Antibody variants against a Streptomyces cupin protein

How does an antibody hold a patch of loops where arginines, histidines and an aspartate lie beside nonpolar side chains? Charged groups need partners to replace the water they lose, while nonpolar ones need a close fit. This is the problem posed by our target, a cupin type-2 domain-containing protein from Streptomyces. The structures and binding effects described here come from prediction, not measurement.

The target sequence: MGGQQATVRTAGARKPSAPAGRKIVIPPGGCTGWHYHRVRLDAVVLAGTLTRVLHDGTIAVHRAGTAFVEPAGIRHLHLGHNLGSEPVVLHVTPALPPGTPFSIPAPAPHGVTPAVCREHAGEPVPPG

The starting antibody Fv: VH: QVQLVQSGAEVKKPGASVKVSCKGSGYTFAKSYMHWVRQAPGQRLEWIGEIYPETGFTKYNQKFKGRVTLTVDISASTAYMELSSLRSEDTAVYYCARDGLDLDHNYLDIWGQGTLVTVSS VL: DVVMTQSPLSLPVTPGEPASISCRSSQSLLYIPGNSLLNWYLQKPGQSPQLLIYGVSNRDSGVPDRFSGSGSGTDFTLKISRVEAEDVGVYYCMQTRYFPYTFGQGTKVEIK

Modelled complex:
Amino acid sequence: MGGQQATVRTAGARKPSAPAGRKIVIPPGGCTGWHYHRVRLDAVVLAGTLTRVLHDGTIAVHRAGTAFVEPAGIRHLHLGHNLGSEPVVLHVTPALPPGTPFSIPAPAPHGVTPAVCREHAGEPVPPG
Amino acid sequence: QVQLVQSGAEVKKPGASVKVSCKGSGYTFAKSYMHWVRQAPGQRLEWIGEIYPETGFTKYNQKFKGRVTLTVDISASTAYMELSSLRSEDTAVYYCARDGLDLDHNYLDIWGQGTLVTVSS
Amino acid sequence: DVVMTQSPLSLPVTPGEPASISCRSSQSLLYIPGNSLLNWYLQKPGQSPQLLIYGVSNRDSGVPDRFSGSGSGTDFTLKISRVEAEDVGVYYCMQTRYFPYTFGQGTKVEIK
Repeated sequence: MGGQQATVRTAGARKPSAPAGRKIVIPPGGCTGWHYHRVRLDAVVLAGTLTRVLHDGTIAVHRAGTAFVEPAGIRHLHLGHNLGSEPVVLHVTPALPPGTPFSIPAPAPHGVTPAVCREHAGEPVPPG
Repeated sequence: QVQLVQSGAEVKKPGASVKVSCKGSGYTFAKSYMHWVRQAPGQRLEWIGEIYPETGFTKYNQKFKGRVTLTVDISASTAYMELSSLRSEDTAVYYCARDGLDLDHNYLDIWGQGTLVTVSS
Repeated sequence: DVVMTQSPLSLPVTPGEPASISCRSSQSLLYIPGNSLLNWYLQKPGQSPQLLIYGVSNRDSGVPDRFSGSGSGTDFTLKISRVEAEDVGVYYCMQTRYFPYTFGQGTKVEIK
């Protein structure tokens, strides 16, 4: 008795109707690879400490509980690197229209020292 | 309404330096790359370098590395190109140009009027 | 450096006739799938260069639709479907795939 209504409603009561944010996990030593986005993204660091290398070589360090913005466009290439021993977990918004790639992989910007990192096999956590 | 207005013509002797200014208006100066391009008489356009005003980050054509310095004054919305150790072959029209706004492409969408630099003994 | 080669270098035209300018790069300009970083500029007599086409085929705002660009990889073409008197000047292709950015030699279009 009892618990079946709450479980059903929470787990699958409604279809996703609009894009939401996504969760990104970068394991220790992992990185995102160089990429850009076709939309401005707002990110919150849920866990770990993220080191980002920006298009102009700027290094930005983001601790858990902080937020940052990733501007759109090919001139804003960036790379996220987890130099720590804990997983980095990000919540990134907004989601994109269907068929639009979330990120566009691209070659490293010229004149910026590439980060030495292992590309992560991180997977988005389904909305939920 | 976006405009790039450059400083006036310069006449210099070999071995001198020149500093050309480029004032931008009608857009967010700090967040758009500024480029410099020159054209010697009867020659093709030649890219000199770029600067990102917000951070001062620069990339230079290796041909000019060591002789060219790009800077900005964000409060004046003005970019500068300084070229040192001038030679007669540096006689050219020097242009500033703004990076374009498209998200998937690099290009120069707005150009200054050009600054003639003449180097003669 | 990536070498950009234009042909022809001189193109006399009669107003109302079409014109076609070829640009070839020494390396592929493909950046990501479907995106070659090749632009076209017009420098009218006594003026600064002005953008015509970016990313192979995208006309800049205010550029008449008689201008069109095509191509991919290493071979690119600018077409003017019907040349008008104000179209005279030197046309340059420019690549932005590789540092340093480089321009073609230019194609001088003039009324004959």

Numbering runs sequentially along each chain. At the start, heavy-chain Y33, E50 and D99 gather around target R75, heavy-chain L103 and D104 meet target R38, and light-chain Y31 rests on a nonpolar patch. We compare each variant with the reference, the best design so far.

1. We begin with heavy-chain F57Y in CDR-H2, which is predicted to destabilize the complex severely. The phenylalanine lies against target D56, whereas the tyrosine variant cannot be placed reliably on the target. The added hydroxyl may crowd this spot, though that is only an inference.

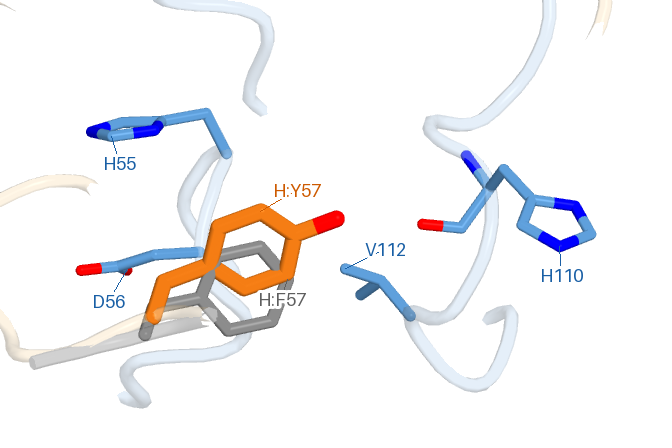
Heavy-chain F57Y laid onto the reference pose, with the old side chain gray, the new one orange, and target H55, D56, H110 and V112 blue. Dashes in these pictures mark polar contacts in a single prediction; the text follows the consensus of the predictions, so the two can differ.

2. Heavy-chain T55I, in the same loop, gives a far poorer predicted binder. Threonine only grazes target D56, yet with isoleucine there is no dependable binding arrangement. So slight a contact does not explain so large an effect.

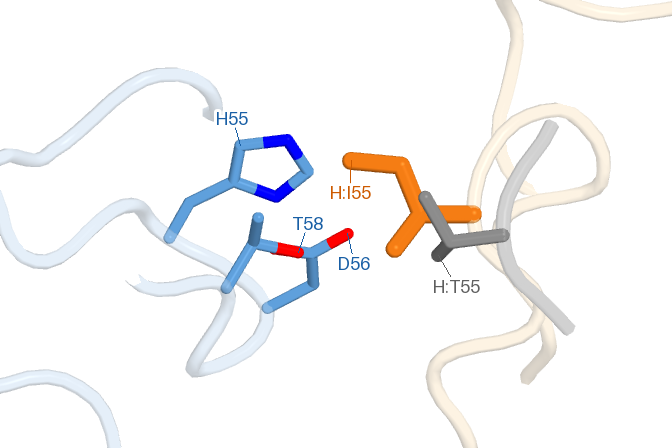
Heavy-chain T55I laid onto the reference pose, near target H55, D56 and T58.

3. With heavy-chain D104L in CDR-H3, the modelled interaction gets much weaker. Aspartate hydrogen-bonds to target Y36 and forms a salt bridge with target R38, resting against both. Leucine can make neither polar bond, which probably explains why the antibody's position becomes uncertain.

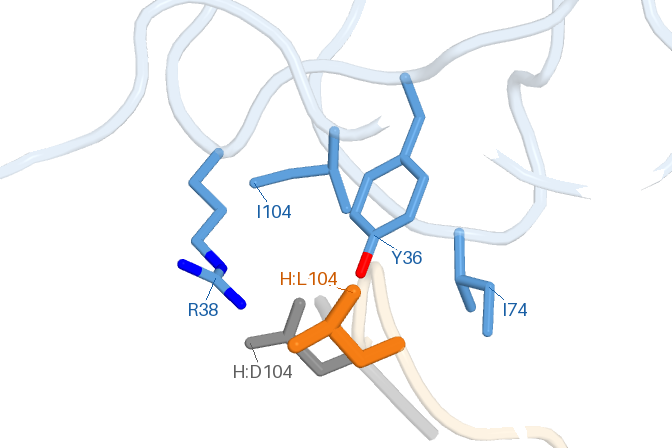
Heavy-chain D104L overlaid on the reference pose, with target Y36, R38, I74 and I104.

4. Next door, heavy-chain L103D is predicted to be very harmful. Leucine lies against target R38, A72 and G73, and its backbone hydrogen-bonds to that of target I74. Aspartate yields no trustworthy model, perhaps because its short side chain holds a charge too near this backbone pairing.

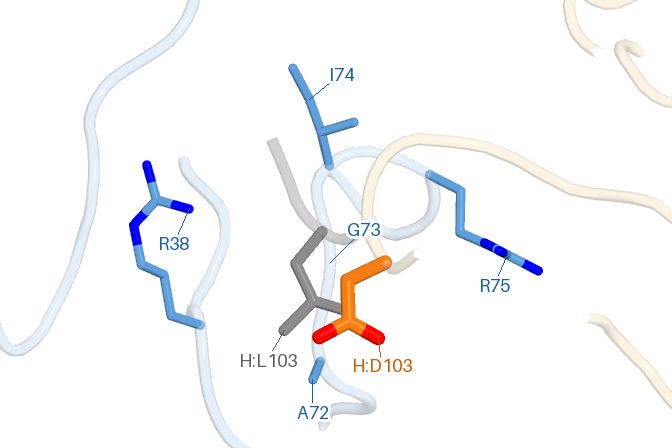
Heavy-chain L103D, with target R38, A72, G73, I74 and R75.

5. Light-chain Y31I in CDR-L1 and Y101Q in CDR-L3 together are predicted to destabilize the complex greatly. The first tyrosine covers target I74, A106 and P107, while the second just brushes target R75. Without them, no convincing placement emerges. Losing the broad ring at light-chain 31 is a plausible cause, but we cannot separate the changes.

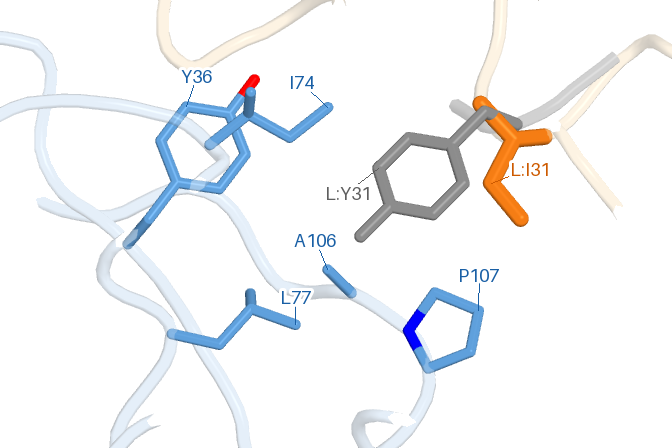
Light-chain Y31I overlaid on the reference pose, near target I74, L77, A106 and P107.

6. Heavy-chain K31E in CDR-H1 is predicted to be helpful. Neither lysine nor glutamate touches the target consistently, so contacts offer no explanation. Reversing the charge might improve long-range attraction to this arginine-bearing site. We carry the change forward in the new reference.

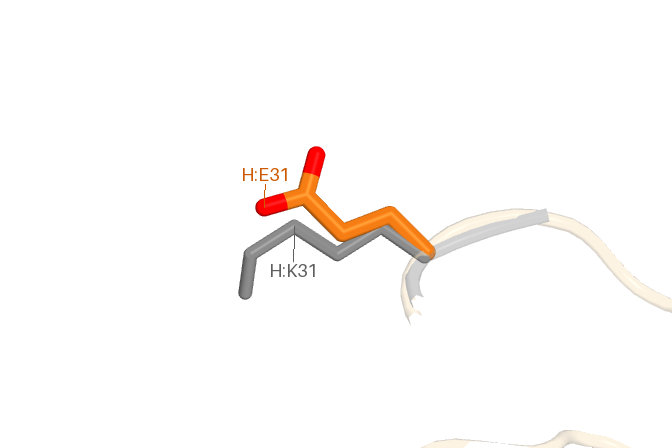
Heavy-chain K31E, with no target residue close enough to draw.

7. Heavy-chain Y33L, also in CDR-H1, makes the modelled interaction far weaker. Tyrosine hydrogen-bonds to target H55 and presses against both that histidine and target R75. Leucine leaves the binding mode unresolved, suggesting that the ring, its hydroxyl or both matter.

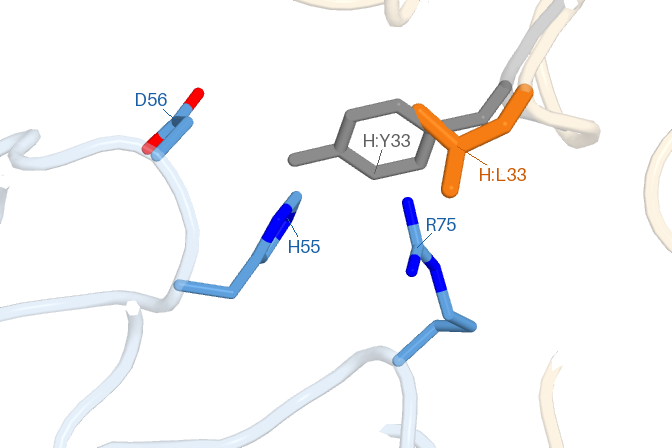
Heavy-chain Y33L laid onto the reference pose, with target H55, D56 and R75.

8. The variant with heavy-chain D104E is a much poorer predicted binder. The charge is kept, but aspartate's bonds to target Y36 and R38 give way to an unreliable model. One extra methylene may push the carboxylate past the point where it can serve both partners.

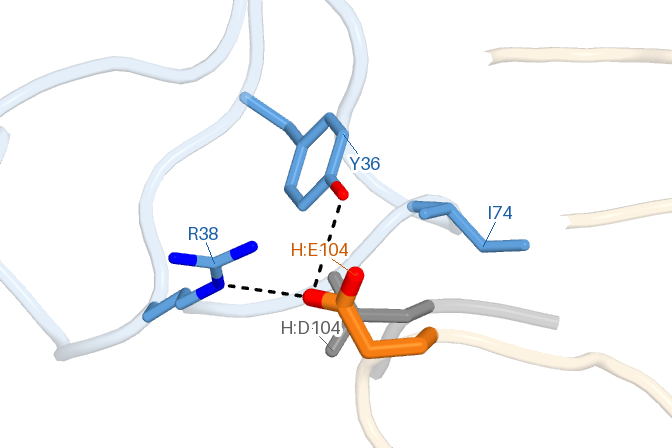
Heavy-chain D104E, with target Y36, R38 and I74.

9. Heavy-chain Y33E is predicted to be strongly harmful. An acid near target R75 might seem attractive, but it replaces a ring that contacts both target H55 and R75, and no credible arrangement results. Together with the leucine result, this suggests that neither charge nor nonpolar bulk substitutes for tyrosine.

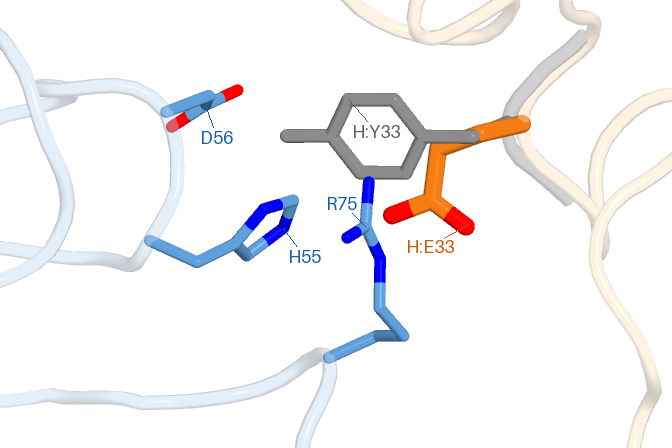
Heavy-chain Y33E overlaid on the reference pose, near target H55, D56 and R75.

10. Heavy-chain D99N and L103E, both in CDR-H3, are together predicted to stabilize the complex. Asparagine stays against target R75, trading a salt bridge for a hydrogen bond. Glutamate keeps leucine's contacts with target R38, A72 and G73, and the backbone bond to target I74. Target R75 also gains contact with heavy-chain N106 and loses a hydrogen bond to light-chain Y101. Being longer than aspartate, glutamate may pack with its methylenes while holding its charge farther out. Neither change can take the credit alone, and both enter the reference.

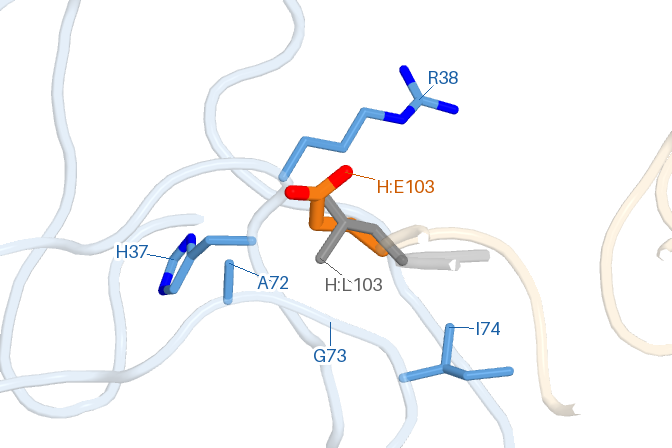
Heavy-chain L103E, with target H37, R38, A72, G73 and I74.

11. With light-chain Y31F, the modelled interaction gets stronger. The ring still covers target I74, A106 and P107, and now reaches target L77. Removing the hydroxyl probably suits this nonpolar patch. Elsewhere, target H110 gains contact with light-chain Y98 and a hydrogen bond to the backbone of light-chain F99, while heavy-chain D104 loses its packing against target Y36 but keeps the hydrogen bond. This variant becomes the reference.

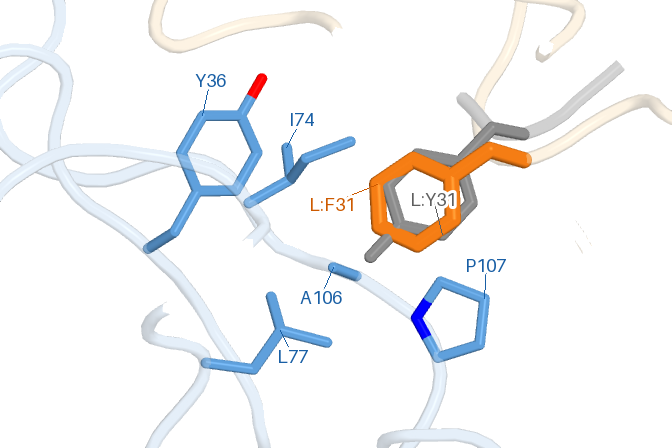
Light-chain Y31F, with target Y36, I74, L77, A106 and P107.

12. Pairing heavy-chain E103W with light-chain L37M in CDR-L1 gives a poorer predicted binder. Tryptophan retains glutamate's contacts, and methionine meets target I74 as leucine does, but heavy-chain N106 loses its contact with that isoleucine. The new side chains may disturb neighbouring packing, though we cannot tell which is responsible. Neither is kept.

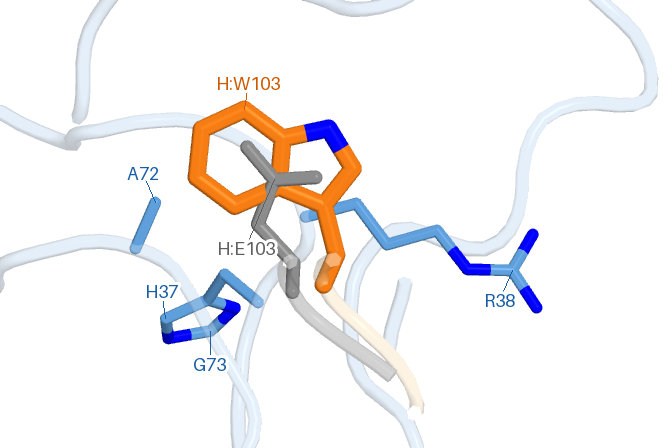
Heavy-chain E103W, with target H37, R38, A72 and G73.

13. Heavy-chain H35E in CDR-H1 is predicted to be harmless, with no clear gain. Histidine hardly reaches target R75, whereas glutamate forms a salt bridge with it. However, heavy-chain N99 loses its hydrogen bond to the same arginine, so the effects may cancel. The reference stands.

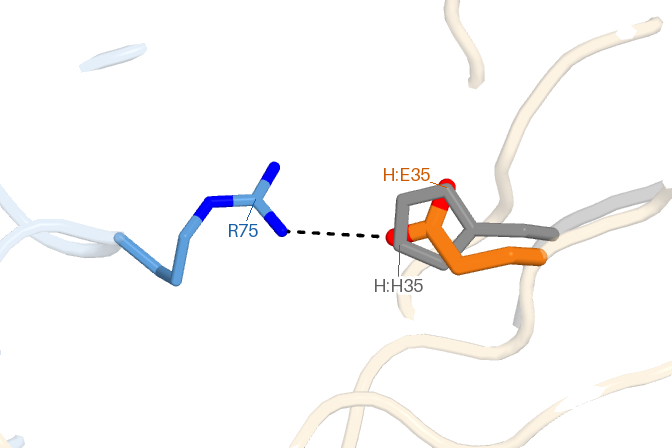
Heavy-chain H35E, with target R75.

14. Heavy-chain E50T in CDR-H2 is predicted to destabilize the complex sharply. Glutamate forms a salt bridge with target R75, while threonine makes no lasting contact, and the antibody shifts. The backbone of heavy-chain H105 gains a hydrogen bond to that arginine, but heavy-chain N99 loses its own, and light-chain F99 no longer packs against target H110. The salt bridge seems to anchor the wider arrangement.

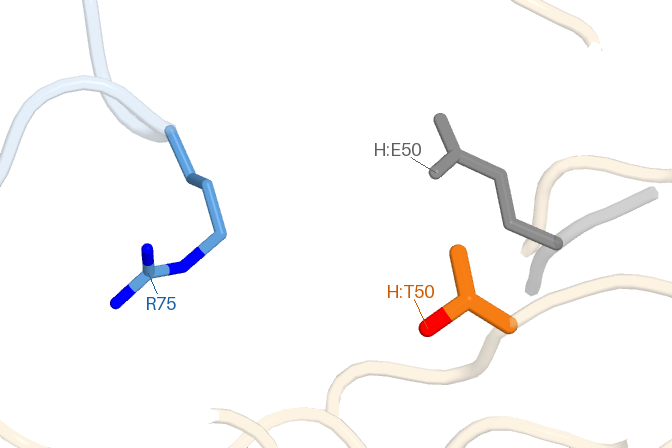
Heavy-chain E50T, with target R75.

15. Light-chain I32L in CDR-L1 leaves the modelled interaction about the same. Isoleucine sits against target A106, whereas leucine skims target Y36, I104, P105, A106 and P107. Diffuse, light contact apparently serves about as well, and the reference keeps isoleucine.

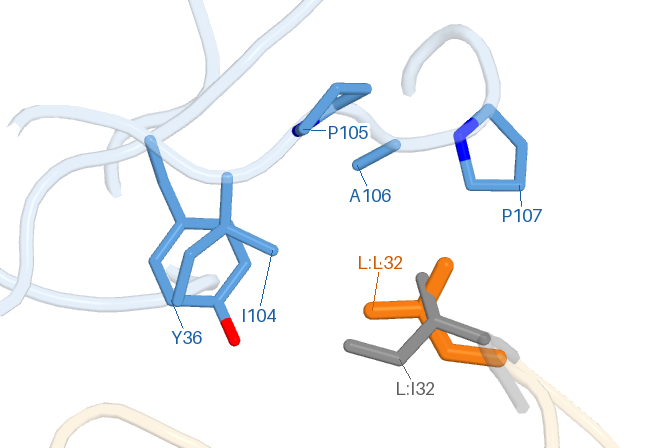
Light-chain I32L, with target Y36, I104, P105, A106 and P107.

16. Heavy-chain D104R is predicted to be severely harmful. It replaces the acidic partner of target Y36 and R38 with a long, positive side chain, and the antibody has no reliable placement. Repulsion from target R38 is likely, although the leucine and glutamate results suggest that losing aspartate is itself costly.

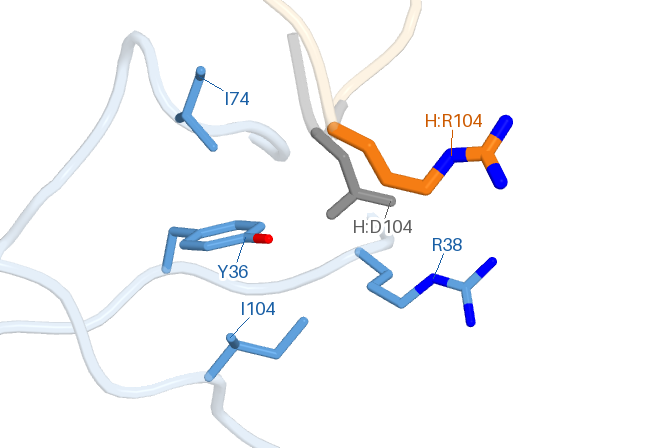
Heavy-chain D104R, with target Y36, R38, I74 and I104.

The best design overall is variant 11, carrying heavy-chain K31E, D99N and L103E with light-chain Y31F. It is a far better predicted binder than the start, and its interface is modelled with moderate confidence.

Its sequence: VH: QVQLVQSGAEVKKPGASVKVSCKGSGYTFAESYMHWVRQAPGQRLEWIGEIYPETGFTKYNQKFKGRVTLTVDISASTAYMELSSLRSEDTAVYYCARNGLDEDHNYLDIWGQGTLVTVSS VL: DVVMTQSPLSLPVTPGEPASISCRSSQSLLFIPGNSLLNWYLQKPGQSPQLLIYGVSNRDSGVPDRFSGSGSGTDFTLKISRVEAEDVGVYYCMQTRYFPYTFGQGTKVEIK

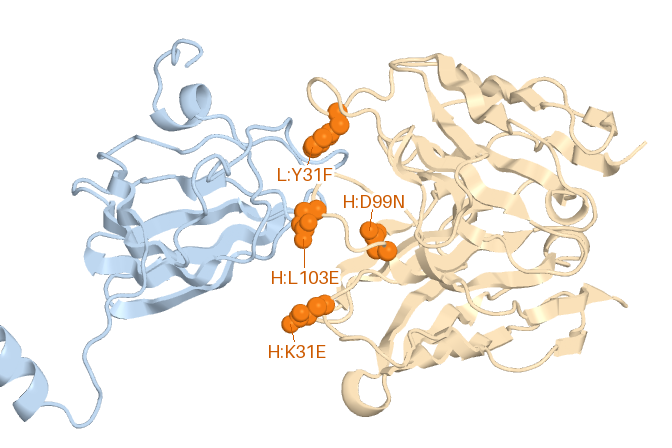
The whole final complex, with the target pale blue, the binder pale orange, and side chains that differ from the start as orange spheres.

So what does this target want? Around target R75, the predictions favor tyrosine at heavy-chain 33 and glutamate at heavy-chain 50, while another acid at heavy-chain 35 adds nothing clear. For target Y36 and R38, they favor the charge and short reach of aspartate at heavy-chain 104. They prefer phenylalanine to tyrosine both at light-chain 31, on the nonpolar patch, and at heavy-chain 57, against target D56. They also favor heavy-chain N99 and E103 as a pair, and glutamate over lysine at heavy-chain 31, outside the direct contacts.

The predictions argue against isoleucine at heavy-chain 55, aspartate at heavy-chain 103, and heavy-chain W103 combined with light-chain M37. Above all, they favor leaving heavy-chain Y33, E50 and D104 intact: an acid near these arginines appears useful only when its position and length also fit.